# Recognition of a fungal D-lactate dehydratase by a nanobody

The chosen site on this D-lactate dehydratase from Agaricomycetes poses a problem of mixed chemistry. A helix and a strand present aliphatic side chains and threonines, while loops add charged aspartates. A binder, here a nanobody, must cover the nonpolar surface while compensating any polar groups it strips of water. The structures and effects on binding described here are computed estimates, not measurements.

Target sequence: MFPRALIFIANGTEEMEFTITYDTLVRAGISCTSAFVPDKEGGPSQTSEGEGYVATCSRGVRITADTGLQSVKNDQYQDYDVVVVPGGAKGRNYLN

Starting nanobody: EVQLVESGGGVVQPGGSLRLSCAASGSILSNDIMAWYRQAPGKQRELVALITGGNRASSADSVKGRFTISRVNAKDTVYLQMNSLRPEDTALYYCYMIRLRGGIISEYWGQGTLVTVSS

A model of the two together, with the target as the first chain:
Amino acid sequence: MFPRALIFIANGTEEMEFTITYDTLVRAGISCTSAFVPDKEGGPSQTSEGEGYVATCSRGVRITADTGLQSVKNDQYQDYDVVVVPGGAKGRNYLN
Amino acid sequence: EVQLVESGGGVVQPGGSLRLSCAASGSILSNDIMAWYRQAPGKQRELVALITGGNRASSADSVKGRFTISRVNAKDTVYLQMNSLRPEDTALYYCYMIRLRGGIISEYWGQGTLVTVSS
Repeated sequence: MFPRALIFIANGTEEMEFTITYDTLVRAGISCTSAFVPDKEGGPSQTSEGEGYVATCSRGVRITADTGLQSVKNDQYQDYDVVVVPGGAKGRNYLN
Repeated sequence: EVQLVESGGGVVQPGGSLRLSCAASGSILSNDIMAWYRQAPGKQRELVALITGGNRASSADSVKGRFTISRVNAKDTVYLQMNSLRPEDTALYYCYMIRLRGGIISEYWGQGTLVTVSS
């Protein structure tokens, strides 16, 4: 069984911290899933195109997450060995 | 800056056991991810075993049931217990650390310790 990581991404996330973390964990053999965190609890997807879980990071890079916060909360974060919150995330205050 | 120093490698007969140690300069933090990799001659470096800060361990299928990773944070040390050794386990074994701190991820590698399994 390969270790599993959950990495949150939100509007305002430091894109270098997110990307380097994701890349480093994958290179180490850890399976990564990214989850989008809305600006406010229960908030909708961010894109006007309806593309789902797109974060606009702190310097403008747009990154599409694999899934959304509510999906991983419904599973109660099951079976993740590592959970990461990169810097800058606007929604991080309610993740606790 | 963390330095990782492995020890415990050597020559052992098939079926034998060895225990590798990895000492970290400075503390091993609760969120550090520790692992052992190995590289046999002519092969790519491969993950052998990994342990998280919550002591959740995993290992490669090729060593499952034979190798056990453990950590004792109070001693700043990670171990790899290797049992039922086979000639194909012959390799240079590296200690490895991932540190997640303040949104920054850092990687540290040891110099390696040689394990030779031969009759």

Numbering is sequential along each chain and follows no antibody scheme. Initially, the nanobody's CDR3 residues Tyr96, Ile98, Ile105 and Glu107 line the target helix. Binder Ile33 meets target Val82, Leu50 covers target Pro3 and Ile30, and Arg56 forms a salt bridge with target Asp81. Each mutant is built on, and compared with, the best design so far, called the reference.

## Arg56Ser/Ile105Asn

Against the target, this mutant is predicted to perform worse than the reference. Serine cannot reproduce the salt bridge to target Asp81, and asparagine puts an amide where isoleucine covered the helix. The mutant cannot be placed reliably, so either explanation remains an inference.

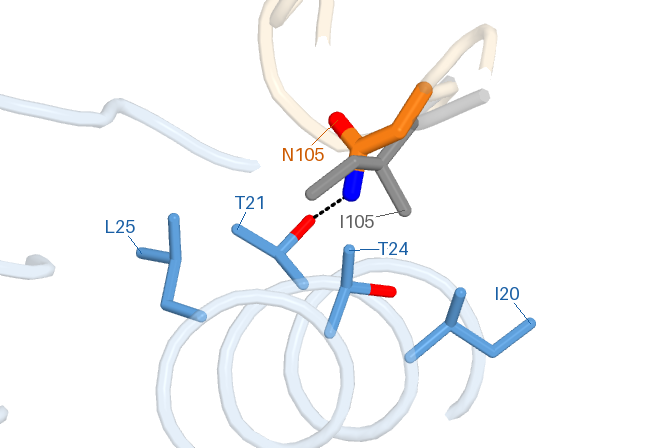
Ile105Asn, with the old side chain gray, the new one orange, and target Ile20, Thr21, Thr24 and Leu25 blue. Throughout, dashed lines are the polar contacts of just the one model drawn; some don't hold up in repeat predictions, and the text doesn't count them.

## Leu50Tyr/Ile105Gln

Applied to this binder, Leu50Tyr/Ile105Gln is predicted to be highly detrimental. Two aliphatic residues, one against target Pro3 and Ile30 and the other against the helix, give way to larger, more polar groups. Crowding or desolvation may be responsible, but no dependable complex emerges.

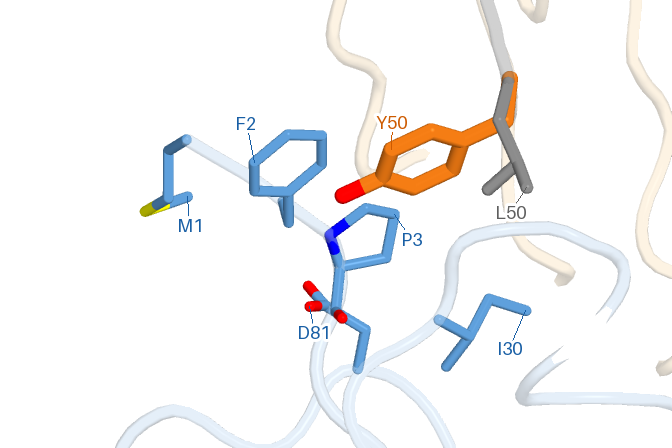
Leu50Tyr, overlaid on the earlier pose, near target Pro3 and Ile30.

## Leu50Pro/Ile104Arg

This pair yields a tighter predicted binder and becomes the reference. Pro50 in CDR2 only grazes the patch that leucine covered, and position 104 remains marginal to target Glu17. Elsewhere, binder Leu47 gains target Ala28 and binder Ser58 gains target Phe2, while Ile105 releases target Ile20 and Leu25. The benefit may come from a resettling of the whole interface.

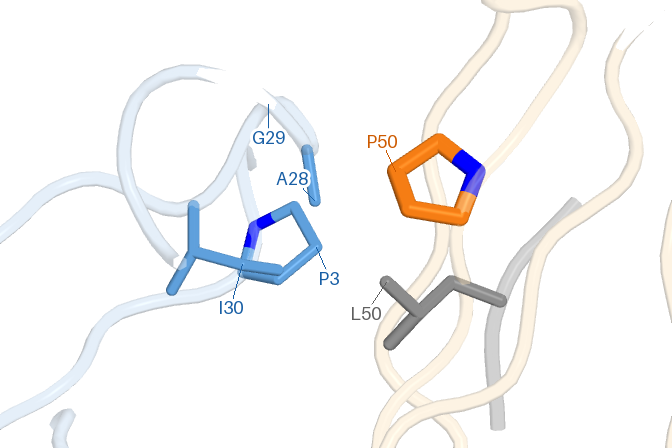
Leu50Pro beside target Pro3, Ala28, Gly29 and Ile30.

## Arg56Tyr/Tyr96Asn

Predicted binding with Arg56Tyr/Tyr96Asn worsens sharply. Tyr56 still touches target Met1 and Asp81, but lacks arginine's salt bridge and its hydrogen bond to the target Asp79 backbone. Asn96 gives up a light contact with the helix, and binder Glu107 leaves target Thr24, so both regions may contribute.

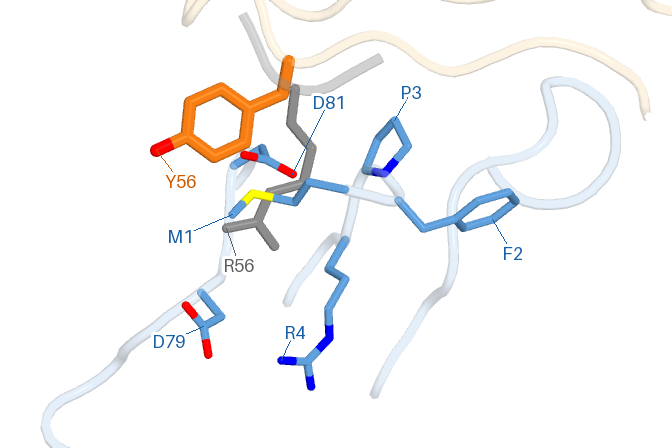
Arg56Tyr near target Met1, Asp79 and Asp81.

## Leu100Tyr/Gly102Ile

Incorporating these CDR3 replacements is expected to reduce affinity. Tyr100 keeps target Val84, adds target Thr21 and Val85, and hydrogen bonds to the latter's backbone, while Ile102 hardly reaches the target. The added contacts do not explain the loss.

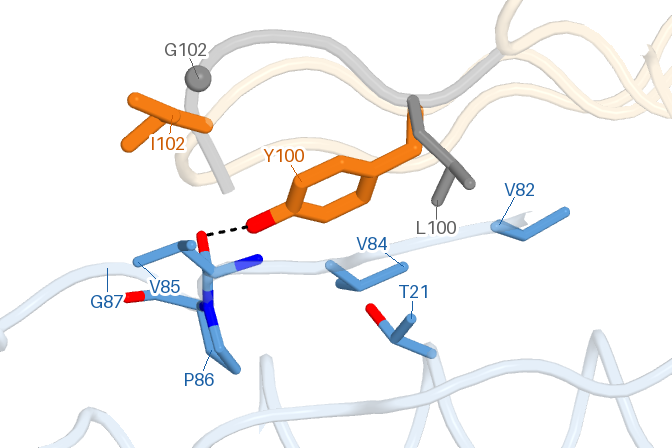
Leu100Tyr/Gly102Ile with target Thr21, Val84 and Val85.

## Arg56His

Compared with the reference, this mutant's computed binding is equivalent, and arginine stays. Histidine retains target Met1 and Pro3 and exchanges the salt bridge with target Asp81 for a hydrogen bond, which apparently serves about as well.

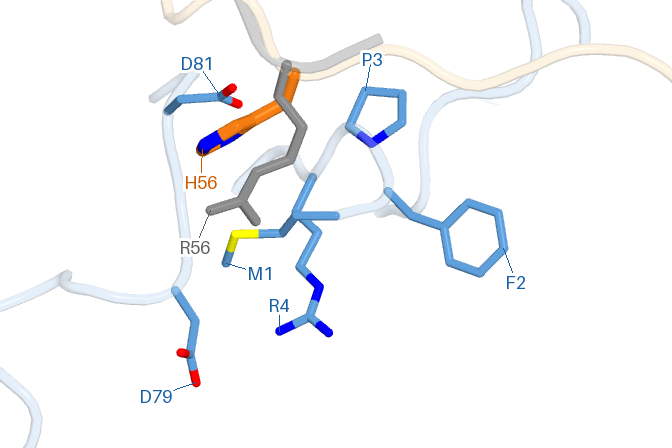
Arg56His beside target Met1, Pro3 and Asp81.

## Thr52Asn/Gly103Asn

This mutant is predicted to perform far worse than the reference, and its placement is uncertain. Thr52 in CDR2 normally fits against target Pro3, Asp81 and Val82, while Gly103 in CDR3 skims target Val85 to Gly87. Asparagine may spoil the first fit or crowd the second.

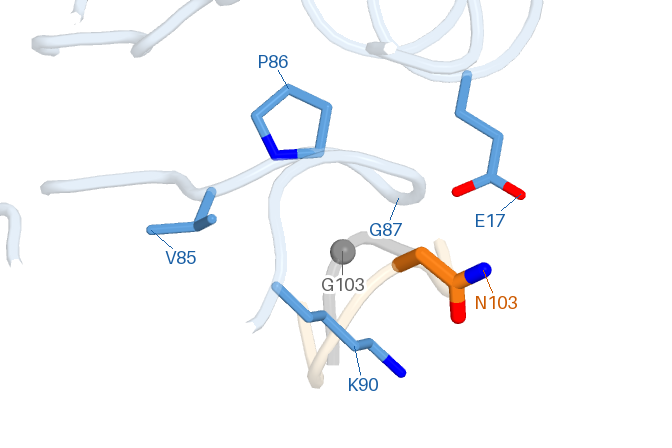
Gly103Asn, overlaid on the earlier pose, near target Glu17, Val85, Pro86 and Gly87.

## Arg56Tyr/Ile105Phe

These replacements are predicted to be strongly detrimental to binding. One removes the charge paired with target Asp81, and the other introduces a broad ring where isoleucine meets target Thr21 and Thr24. No trustworthy structure is available to show which matters more.

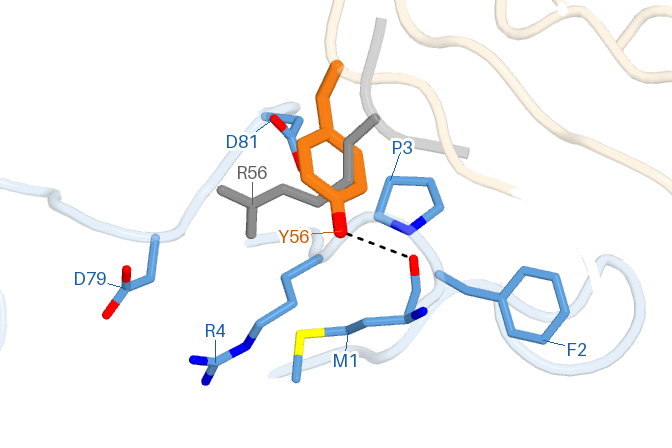
Arg56Tyr with target Met1, Phe2, Asp79 and Asp81.

## Glu107Gly

Glu107Gly gives a looser predicted binder than the reference. Glycine loses the contact with target Thr24, and although binder Ile105 regains target Leu25, this does not compensate. Lost packing and a more flexible CDR3 backbone are both plausible causes.

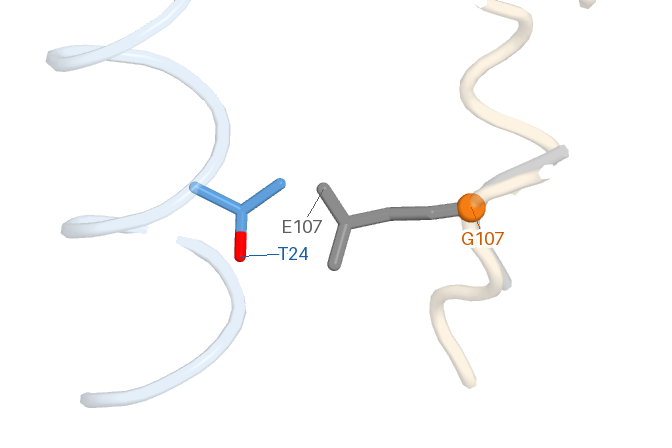
Glu107Gly opposite target Thr24.

## Ala57Ile/Ile105Leu

Modelled binding with Ala57Ile/Ile105Leu holds, leaving the reference unchanged. Leucine covers target Thr21 and Thr24 as its isomer did, and position 57 stays at the fringe of target Met1 and Pro3, where extra bulk seems to matter little.

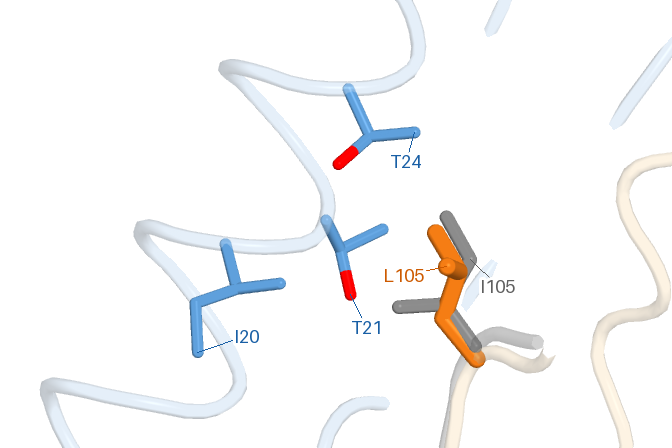
Ile105Leu beside target Ile20, Thr21 and Thr24.

## Asn31Phe/Leu100Phe

Incorporating both phenylalanines is expected to reduce affinity greatly. Phe31 in CDR1, like the asparagine before it, finds no lasting partner. Phe100 spreads from target Val84 onto Thr21, Leu25 and Val82, but binder Ile98 loses target Thr24 and Leu25. The ring may gain its contacts at a neighbour's expense.

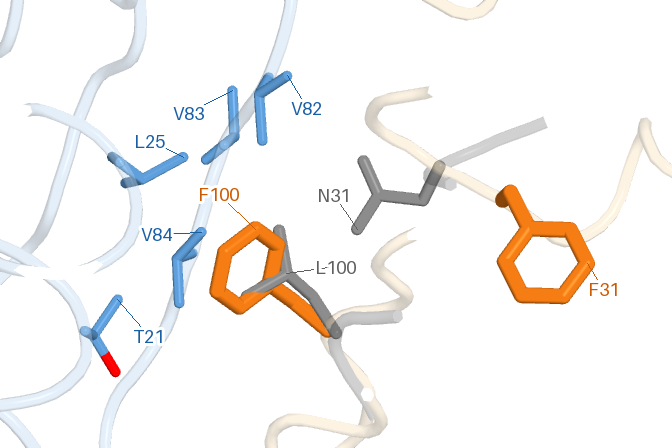
Asn31Phe/Leu100Phe with target Thr21, Leu25, Val82 and Val84.

## Ile33Val

This mutant's computed binding is better, and it becomes the reference. Shorter by one carbon, Val33 in CDR1 keeps target Ile30 but releases target Val82. Binder Asn31 now rests on that valine and hydrogen bonds to the target Val83 backbone, while Pro50 settles against target Ile30. Trimming one side chain seems to let others approach.

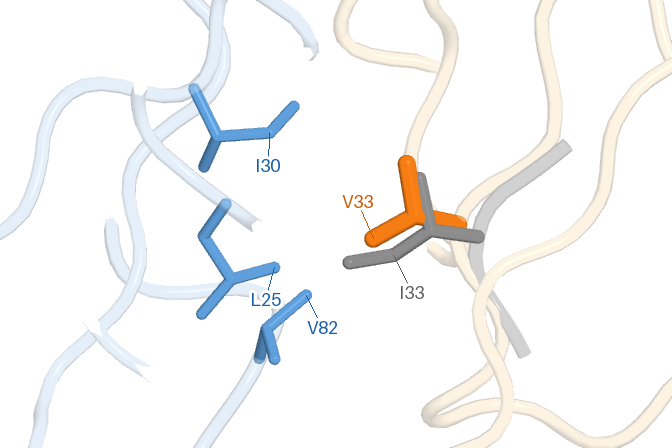
Ile33Val among target Leu25, Ile30 and Val82.

## Pro50Arg/Gly53Gln

Against the target, this mutant is predicted to fare far worse. Compact Pro50 lies on target Gly29 and Ile30, a surface probably ill suited to a long cation, and glutamine adds bulk near target Asp81. The mutant's own contacts cannot be assigned with confidence.

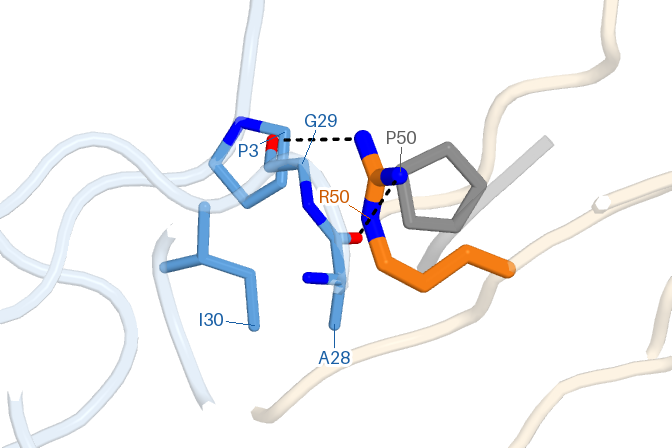
Pro50Arg near target Pro3, Ala28, Gly29 and Ile30.

## Arg56His in the Val33 background

Applied to this binder, Arg56His is predicted to be neutral and is not retained. Arginine now bridges both target Asp79 and Asp81. Histidine hydrogen bonds only to Asp81, but also touches target Met1 and Pro3, which may offset the difference.

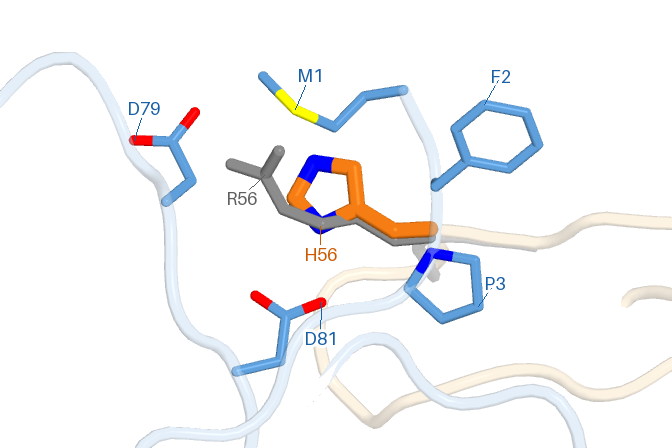
Arg56His with target Met1, Pro3, Asp79 and Asp81.

## Leu100Ile/Ile105Thr

The resulting mutant is a tighter predicted binder and becomes the reference. Ile100 keeps target Leu25 and Val84 and adds target Thr21. Thr105 preserves the contact with target Thr24 while turning the one with Thr21 into a hydrogen bond. Both replacements plausibly suit that threonine, which offers a methyl and a hydroxyl group, but neither is tested alone.

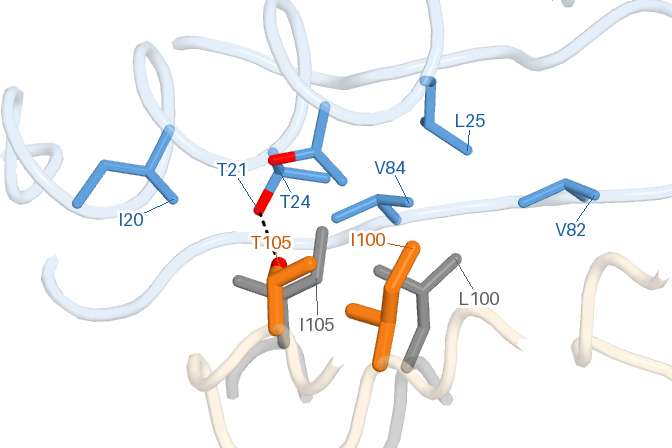
Leu100Ile/Ile105Thr against target Thr21, Thr24, Leu25 and Val84.

## Gly54His/Arg56His

Predicted binding with these CDR2 histidines holds, and the reference stands. Both hydrogen bond to target Asp81, in place of glycine's backbone hydrogen bond and arginine's salt bridges. The carboxylate apparently remains adequately partnered.

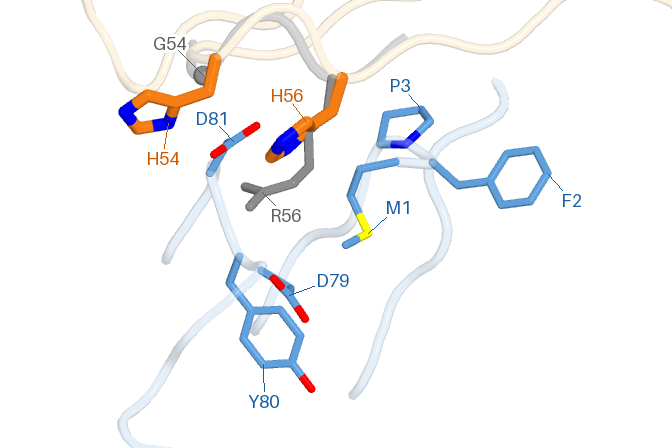
Gly54His/Arg56His near target Met1, Asp79 and Asp81.

## Arg56His in the Ile100/Thr105 background

Incorporating Arg56His alone is not expected to alter affinity, so arginine remains. Histidine drops target Phe2 and Asp79 but keeps target Met1 and hydrogen bonds to Asp81, again suggesting that a salt bridge is dispensable here.

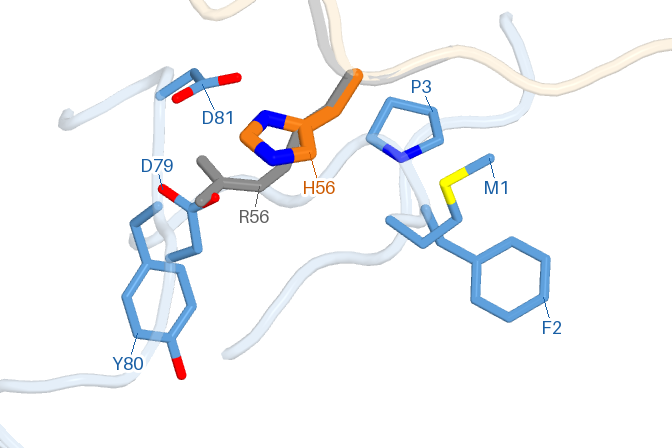
Arg56His beside target Met1, Phe2, Asp79 and Asp81.

## Gly54His/Arg104Ile

Computed binding is equivalent to that of the reference, and neither replacement is kept. His54 maintains a hydrogen bond to target Asp81. Ile104 merely brushes target Glu17, and the arginine it replaces has no stable contact to lose.

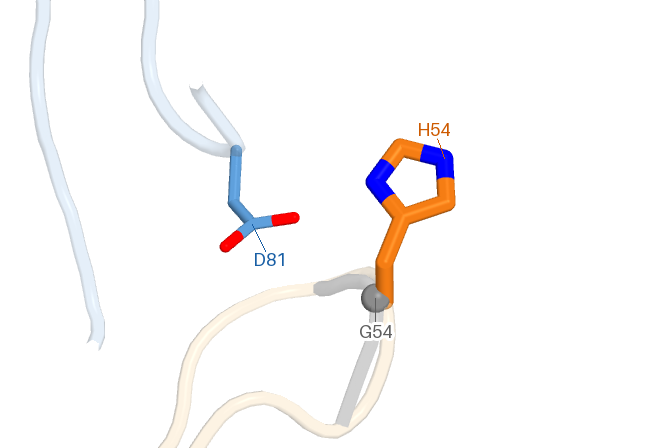
Gly54His next to target Asp81.

## Ile33Val/Leu50Pro/Leu100Ile/Ile104Arg/Ile105Thr

The best design combines these five replacements. It is predicted to bind far better than the starting nanobody, with a confidently modelled interface.

Final nanobody: EVQLVESGGGVVQPGGSLRLSCAASGSILSNDVMAWYRQAPGKQRELVAPITGGNRASSADSVKGRFTISRVNAKDTVYLQMNSLRPEDTALYYCYMIRIRGGRTSEYWGQGTLVTVSS

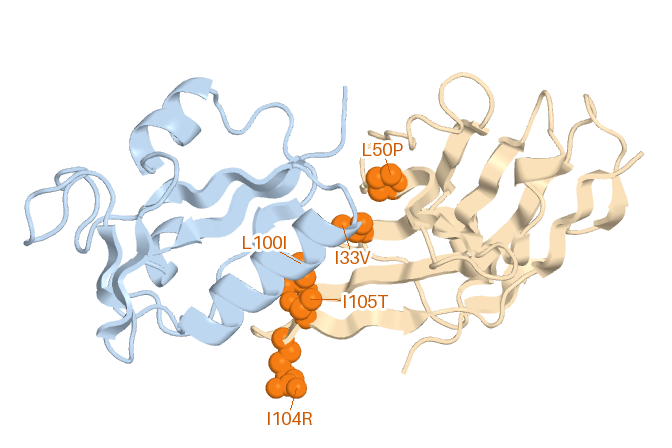
The final complex, with the target pale blue, the binder pale orange, and side chains that differ from the start as orange spheres.

Along the target's helix and strand, the predictions favor compact, branched binder side chains: Ile98 and Ile100 for nonpolar packing, and Thr105 for a hydrogen bond to target Thr21. Binder Glu107, against target Thr24, is preferred to glycine. Near target Ile30 they favor small nonpolar residues, Val33 and Pro50, with Asn31 reaching the strand backbone.

Target Asp81 anchors the polar side, partnered by binder Thr52, Gly54 and Arg56. Histidine serves equally well at 54 and 56, where it preserves hydrogen bonding.

The predictions discourage aromatic rings at 100, large residues at 50, serine or tyrosine at 56, and amides or phenylalanine at 105, although all these cautions rest on double mutants. Overall, they favor side chains that leave their neighbours room to reach the target over bulky ones that add contacts of their own.